The target is a bacterial cytochrome c domain-containing protein.

Target sequence: MFRLSARYAFLASSALWLQPSMAAADDTQIARGEYLVTIGGCNDCHTPGYFFGKPDTSRFLGGSDVGFEIPGQGVFVGRNITPDKETGIGGWTREEIVTALQTGQRPDGRVLAPIMPWHAFAQLTEEDVTSIAVFLQSLKPVSNHVPGPFKPGEKVSTFLFRILPPGETAATAPN

Starting minibinder sequence: GDDDDDDNSVRLELPPYDDDDDDDALIVIDATFLPNSPSIKIEARGEELQEHVRRNVPTYLRIARIAHDVLRAQ

Predicted starting complex, target first:
């Protein structure tokens, strides 16, 4: 539904073509951000149910229900990246969102685990990464508290993708 | 070789949440990133999940690549 709200301006665009404005640029920027988020696969790790073939579209980008266990580091769960102020990134500025995407540095001082591939997003142009941030800020807020991160050995309350050291299986790994 | 292949390989497993810790995984991904012989094997329990994996192979390739990069960076 959020994608359609960005398109409702279609009805106004024919009335506004006489005055191209920053509003038209904003709609283009949102559409670009949506495209980049789609091909970047953010939904995979930030929407509940994705890995079970049943993504919960009512909680689009509202946080994952599956964490990734990195050996020796703990378990990392894709956060709620909707603009909800309490449980998402609604308290972040656009610049803070861009910084997190390109450097892994969160406003609270924690650095994102590399399972969130900010090294790759660092290659985005400033225009494109800003378009992603603008798109995320345009989403419907989803109230969803995402647990974690979890320390090694801590009881994990989500489903868990284990990233195993070479030569191991989940049957021999603790947790 | 002894472990030479491990530098180019990654394994991911999604075990059942509330089952015995020793239960079979719901999804198993084994990937090898050799330049001339890349491979990926994805196993899933049950027809419904197998169909989901088949429809979403690019997602699982991406996740395997990221996981491999994370392990190599350690």
């Amino acid at each position: 539904m959020f994608r359609l709200s960005a398109r409702y301006a279609f009805l106004a665009s024919s009335a506004l073509w006489l005055q191209p404005s920053m509003a038209a640029a904003d709609d283009t920027q949102i559409a670009r951000g949506e495209y980049l988020v789609t091909i970047g696969g953010c939904n995979d790790c930030h929407t509940p149910g994705y890995f079970f073939g049943k993504p919960d579209t009512s909680r689009f980008l509202g946080g994952s229900d599956v964490g990734f266990e990195i050996p020796g580091q703990g378990v990392f769960v894709g956060r709620n990246i909707t603009p909800d102020k309490e449980t998402g990134i609604g308290g972040w500025t656009r610049e803070e969102i861009v910084t997190a995407l390109q450097t892994g540095q969160r406003p609270d001082g924690r650095v994102l685990a590399p399972i969130m591939p900010w090294h790759a997003f660092a290659q985005l142009t400033e225009e494109d990464v800003t378009s992603i941030a603008v798109f995320l800020q345009s989403l419907k807020p989803v109230s969803n508290h995402v647990p974690g991160p979890f320390k090694p050995g801590e009881k994990v309350s989500t489903f868990l993708f284990r990233i195993l050291p070479p030569g191991e299986t989940a049957a021999t790994a603790p947790n | 070789g002894d472990d030479d292949d491990d530098d180019n390989s990654v394994r991911l497993e999604l075990p059942p949440y509330d089952d015995d810790d020793d239960d079979d995984a719901l999804i198993v991904i084994d990937a090898t990133f050799l330049p001339n012989s890349p491979s990926i094997k994805i196993e899933a329990r049950g027809e419904e999940l197998q169909e989901h994996v088949r429809r979403n192979v690019p997602t699982y390739l991406r996740i395997a690549r990221i996981a491999h990069d994370v392990l190599r960076a350690q």

All structures here are predicted, and every binding outcome is computed from their interfaces rather than measured.

The first step edits the binder with Tyr17Met, Ile66Leu and Leu71His. For this variant, the predicted strength of binding shrinks. Position 17 lies in a loop and the others in helix 2. Neither the starting design nor the variant docks convincingly, so contacts cannot explain the loss, and the start remains the baseline.

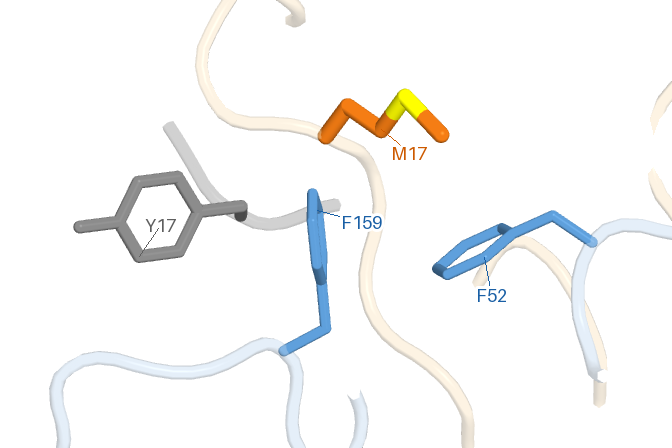
Tyr17Met near target Phe52 and Phe159, with the old binder overlaid on the new pose (old side chain gray, new orange, target residues blue). The close-ups each come from a single predicted structure, whose polar contacts are dashed; only those that persist from model to model count as bonds in the text.

Next to the baseline, the Ala67Trp and Val70Ile variant is predicted to bind worse. Both edits enlarge hydrophobic side chains on helix 2, but the added bulk brings no reliable pose to interpret.

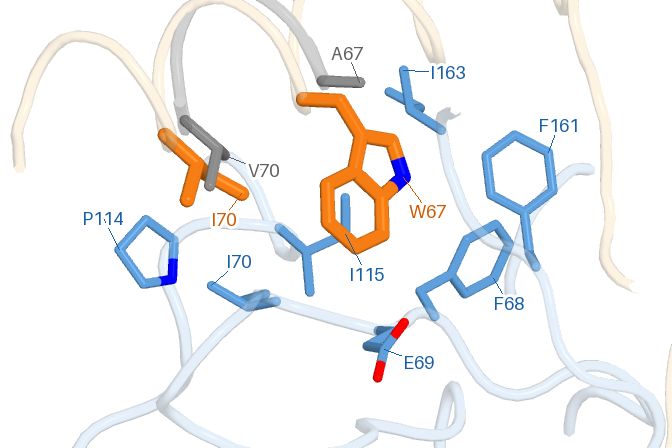
Ala67Trp and Val70Ile with target Phe68, Ile70, Ile115 and Ile163.

After Asp21Glu, Thr59Val and Leu71Glu, the predicted affinity is lower. These edits lengthen an acidic loop residue and, on helix 2, remove a hydroxyl and add a charge. The binder's placement stays uncertain.

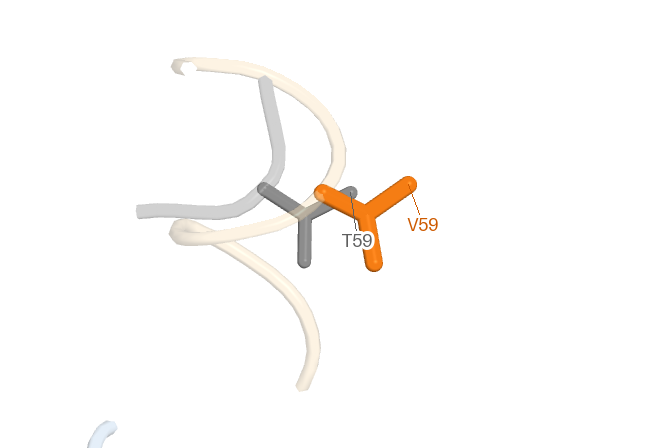
Thr59Val, with the old binder overlaid on the new pose and no target residue near enough to draw.

With Arg11Trp, Glu13Phe and Thr59Val, modelled binding is diminished. Two charged residues on strand 1 become aromatic, and helix 2 again loses a hydroxyl, without yielding a trustworthy interface.

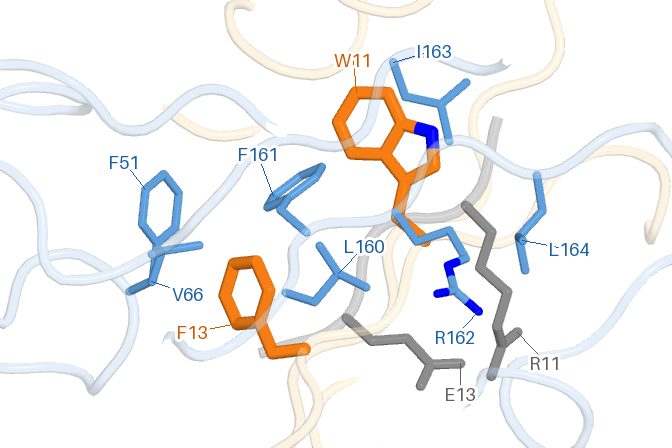
Arg11Trp and Glu13Phe near target Leu160 to Leu164, with the old binder overlaid on the new pose.

The Thr59Ile and Val70Leu variant is compared with the baseline, and its predicted binding is judged worse. Both edits make helix 2 more hydrophobic, but the pose remains unresolved, leaving no contacts to explain the result.

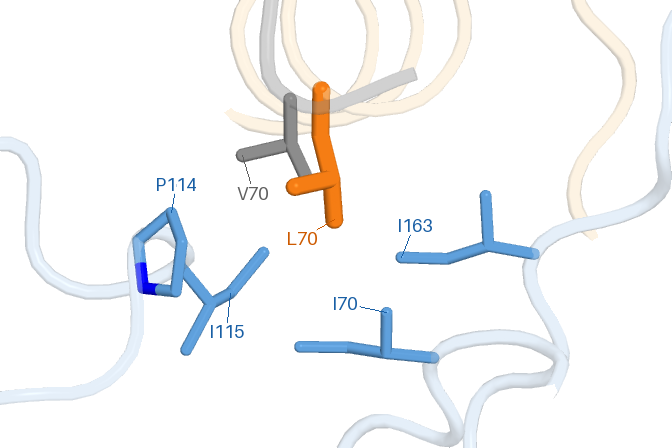
Val70Leu with target Ile70, Pro114, Ile115 and Ile163.

For the Ser9Gly and Thr59His variant, the predicted strength of binding grows greatly. A credible pose now appears. Binder His59, on helix 2, rests against target Asp44 and hydrogen bonds to it, while Gly9, on strand 1, only grazes target Pro166. Histidine can donate a hydrogen bond to a carboxylate, as the valine and isoleucine tried here cannot. That makes it the likelier cause, though the edits are not separated. Both enter the baseline.

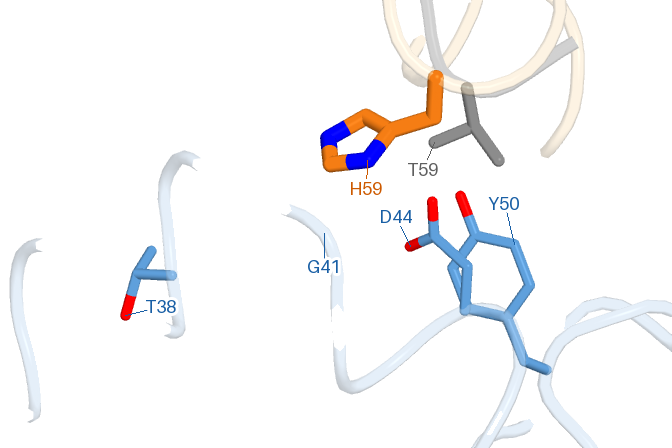
Thr59His with target Thr38, Gly41, Asp44 and Tyr50.

Next to this baseline, the Arg11Asn, Glu13Lys and His52Leu variant is predicted to bind far worse. In the baseline, binder Arg11 and Glu13 pair backbone to backbone with target Leu164 and Arg162, as in a beta sheet, and also hydrogen bond to the backbones of target Glu168 and Ala170, respectively. Binder His52, on helix 2, lies against target Tyr50 and Gly53 and hydrogen bonds to the former's backbone. The variant has no dependable pose. Lys13 may be repelled by target Arg162, but any of the edits could be responsible.

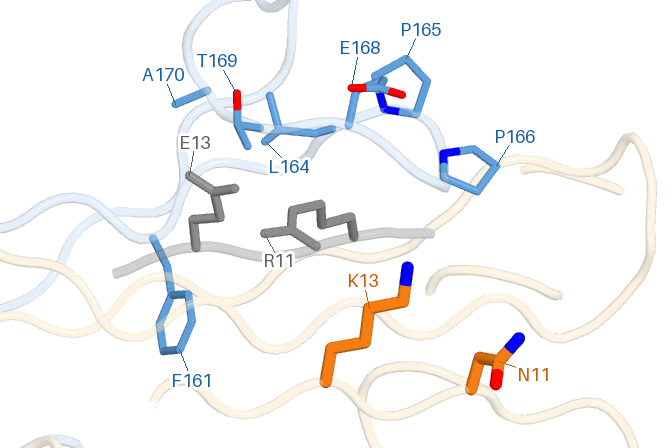
Arg11Asn and Glu13Lys near target Leu164, Glu168 and Ala170, with the variant overlaid on the earlier pose.

After Pro15Val, His52Phe and His68Tyr, the predicted affinity is much higher. Binder Pro15, on strand 1, only brushes the target, whereas Val15 forms a backbone hydrogen bond with target Leu160 and packs against it and Arg162. Proline lacks a backbone NH, so replacing it plausibly extends the strand pairing. Binder Phe52 gives up histidine's hydrogen bond but covers target Pro55 as well as Tyr50 and Gly53. Position 68, on helix 2, makes no lasting contact either way. The credit cannot be divided, and all three edits are carried forward.

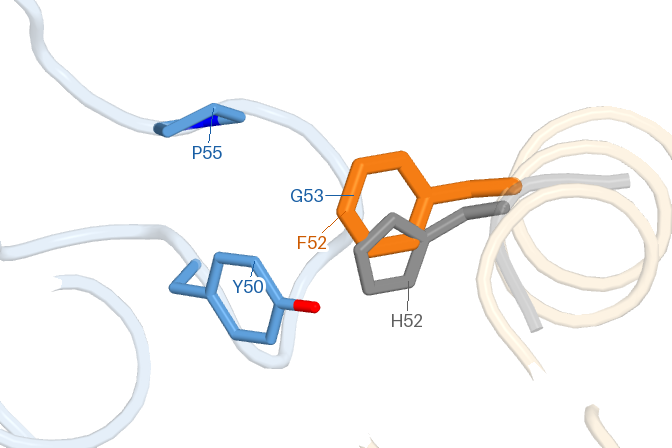
His52Phe with target Tyr50, Gly53 and Pro55.

With Val10Gly, Arg11Lys and Arg62Pro, modelled binding is sharply diminished. The pose becomes unreliable. In the baseline, binder Val10 is marginal to the interface and Arg11 pairs with the target's strand, while Arg62, on helix 2, forms a salt bridge with target Asp44 and a hydrogen bond to the backbone of target Ile39. Proline removes that charge and probably distorts the helix, and glycine may loosen strand 1.

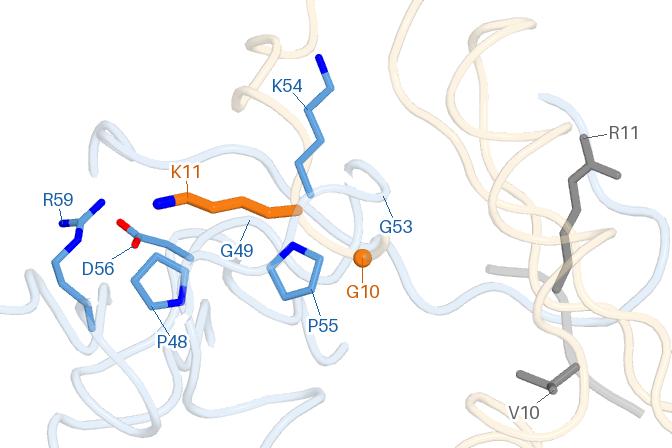
Val10Gly and Arg11Lys, with the variant overlaid on the earlier pose and target Lys54, Pro55 and Asp56 among the residues drawn.

The Val10Leu, Arg62Ala and Ala67Tyr variant is weighed against the baseline, and its predicted binding is judged worse. Binder Leu10 remains peripheral, and Ala62 loses all of arginine's contacts. Binder Tyr67 trades alanine's contact with target Ile163 for packing on target Phe68, Glu69 and Ile115, plus hydrogen bonds to the target's backbone. These gains may not repay the lost salt bridge.

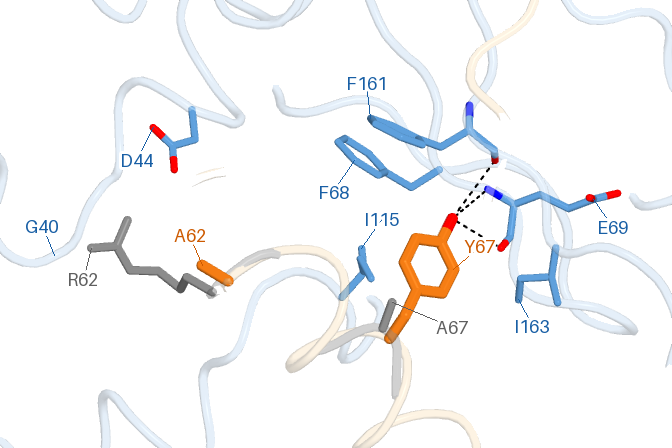
Arg62Ala and Ala67Tyr with target Asp44, Phe68, Glu69 and Ile115.

For the Leu12Arg, Ile63Lys and Leu71Phe variant, the predicted strength of binding shrinks greatly. All three original residues make hydrophobic contacts: Leu12 with target Phe161, Ile63 with target Phe51 and Phe68, and Leu71 with target Ile163. No credible pose survives, probably because burying two positive charges against aromatic rings is costly. Binder Phe71 cannot be judged separately.

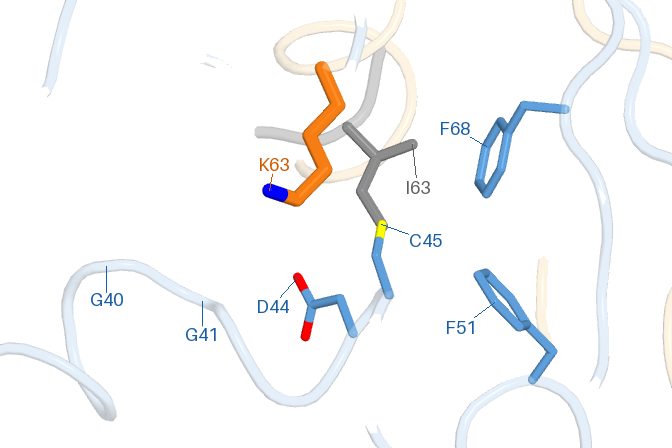
Ile63Lys with target Asp44, Phe51 and Phe68.

Next to the baseline, the Arg11Lys, Glu13Met and Gln74Asn variant is predicted to bind about equally well. Binder positions 11 and 13 keep their backbone pairing and their packing on target Leu164, although Lys11 loses the bond to target Glu168. At the binder's end, Asn74 keeps a hydrogen bond to the backbone of target Pro71 and adds one to target Gln73. Lysine seems tolerable at 11, which points to Val10Gly or Arg62Pro in the earlier loss. The baseline stands.

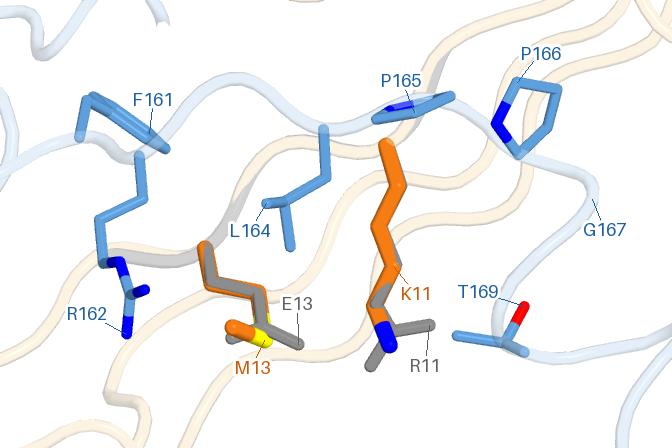
Arg11Lys and Glu13Met with target Arg162, Leu164 and Thr169.

After Leu12Glu, Leu14Val and Tyr17Ser, the predicted affinity is much lower. In the baseline, binder Leu12 and Leu14 both lean on target Phe161, Leu14 also reaches target Val66, and Tyr17 lies along target Ser157 to Phe159. Adding a charge and shortening two side chains probably strips away too much hydrophobic packing, and the binder no longer settles into a clear position.

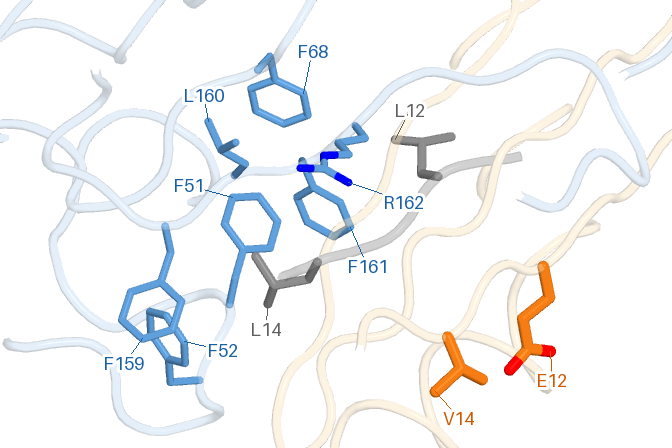
Leu12Glu and Leu14Val near target Phe51, Phe159 and Phe161, with the variant overlaid on the earlier pose.

With Asp22Asn, Asn56Lys and Ala67Asp, modelled binding is strongly diminished. Loop position 22 makes no stable contact before or after. On helix 2, Lys56 gains a salt bridge with target Asp44, and Asp67 leaves target Ile163 for packing and a hydrogen bond at target Ile115. But the pose shifts, and binder Ile29 and His59 lose their packing on target Phe161 and Tyr50. A carboxylate probably suits these hydrophobic surroundings poorly, despite the new polar bonds.

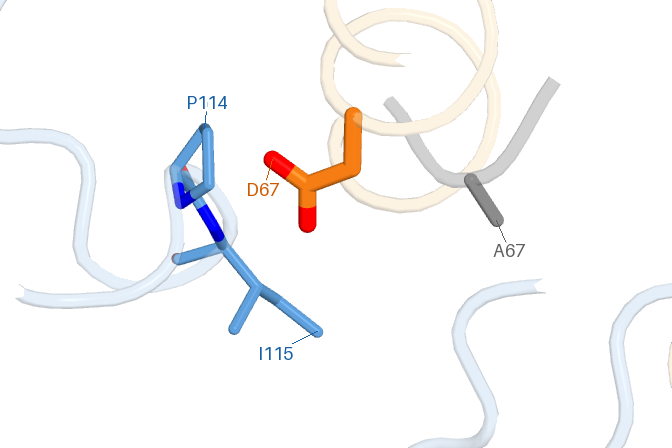
Ala67Asp with target Pro114 and Ile115, with the old binder overlaid on the new pose.

The Glu13Leu, Thr32Val and Arg45Lys variant is set against the baseline, and its predicted binding is judged better. Binder Leu13 keeps the backbone bond to target Arg162 and the packing on target Leu164, while positions 32, on strand 2, and 45, in a loop, stay off the interface. Elsewhere, binder Leu14 gains contact with target Phe159, and Ile63 with target Asp44. Leucine may suit target Leu164, but the methionine variant brought no gain, and the contacts do not settle the cause. All three edits join the baseline.

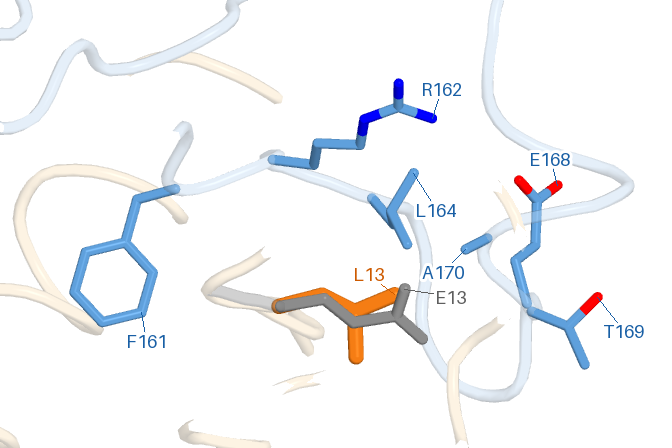
Glu13Leu with target Arg162, Leu164 and Thr169.

For the Leu13Met and Leu14Val variant, the predicted strength of binding shrinks greatly. Binder Met13 keeps leucine's contacts and adds target Thr172. Binder Leu14 touches target Phe51, Val66, Phe159 and Phe161, whereas Val14 keeps only Phe161 and picks up target Phe52. The pose shifts, pulling binder Phe52 off target Tyr50 and Pro55. Since methionine seemed tolerable earlier and both Val14 variants fare badly, valine is probably too short for this site.

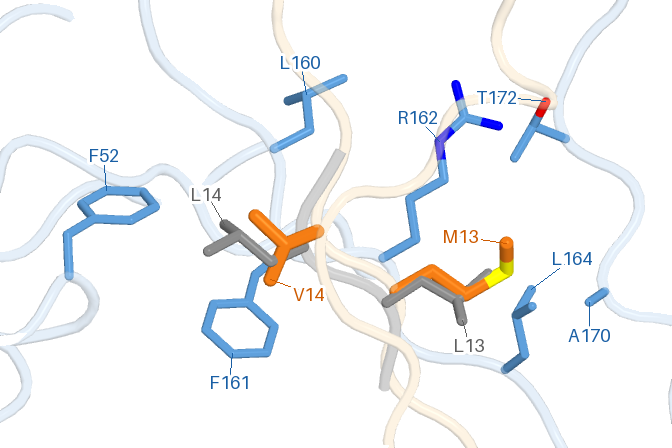
Leu13Met and Leu14Val with target Phe52, Phe161, Leu164 and Thr172.

The best design overall carries Ser9Gly, Glu13Leu, Pro15Val, Thr32Val, Arg45Lys, His52Phe, Thr59His and His68Tyr. It has a confidently modelled interface and is predicted to bind far better than the start.

Final sequence: GDDDDDDNGVRLLLVPYDDDDDDDALIVIDAVFLPNSPSIKIEAKGEELQEFVRRNVPHYLRIARIAYDVLRAQ

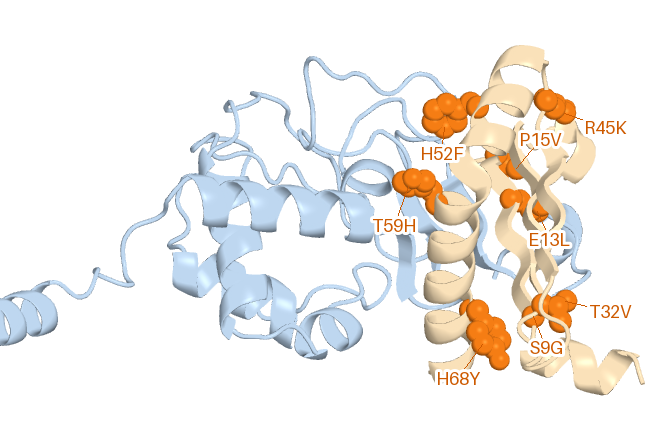
The final complex, with the target pale blue, the binder pale orange and side chains that differ from the start as orange spheres.

The predictions favor a binder whose residues 11, 13 and 15 pair through their backbones with target Leu164, Arg162 and Leu160. That suggests a long side chain at 11, leucine at 13 and valine rather than proline at 15. Between them, leucines at 12 and 14 cover target Phe161, supported by binder Ile27 and Ile29.

On helix 2, the predictions favor phenylalanine at 52 against target Tyr50 and Pro55, and hydrogen bond donors, His59 and Arg62, facing target Asp44. Hydrophobic residues at binder positions 63, 66, 67, 70 and 71 cover the surface around target Phe51, Phe68, Ile115 and Ile163.

They disfavor charges at binder positions 12, 63 and 67, a shorter side chain at 14, and the loss of Arg62, especially to proline. Because every step combines edits, these preferences for individual positions remain inferences.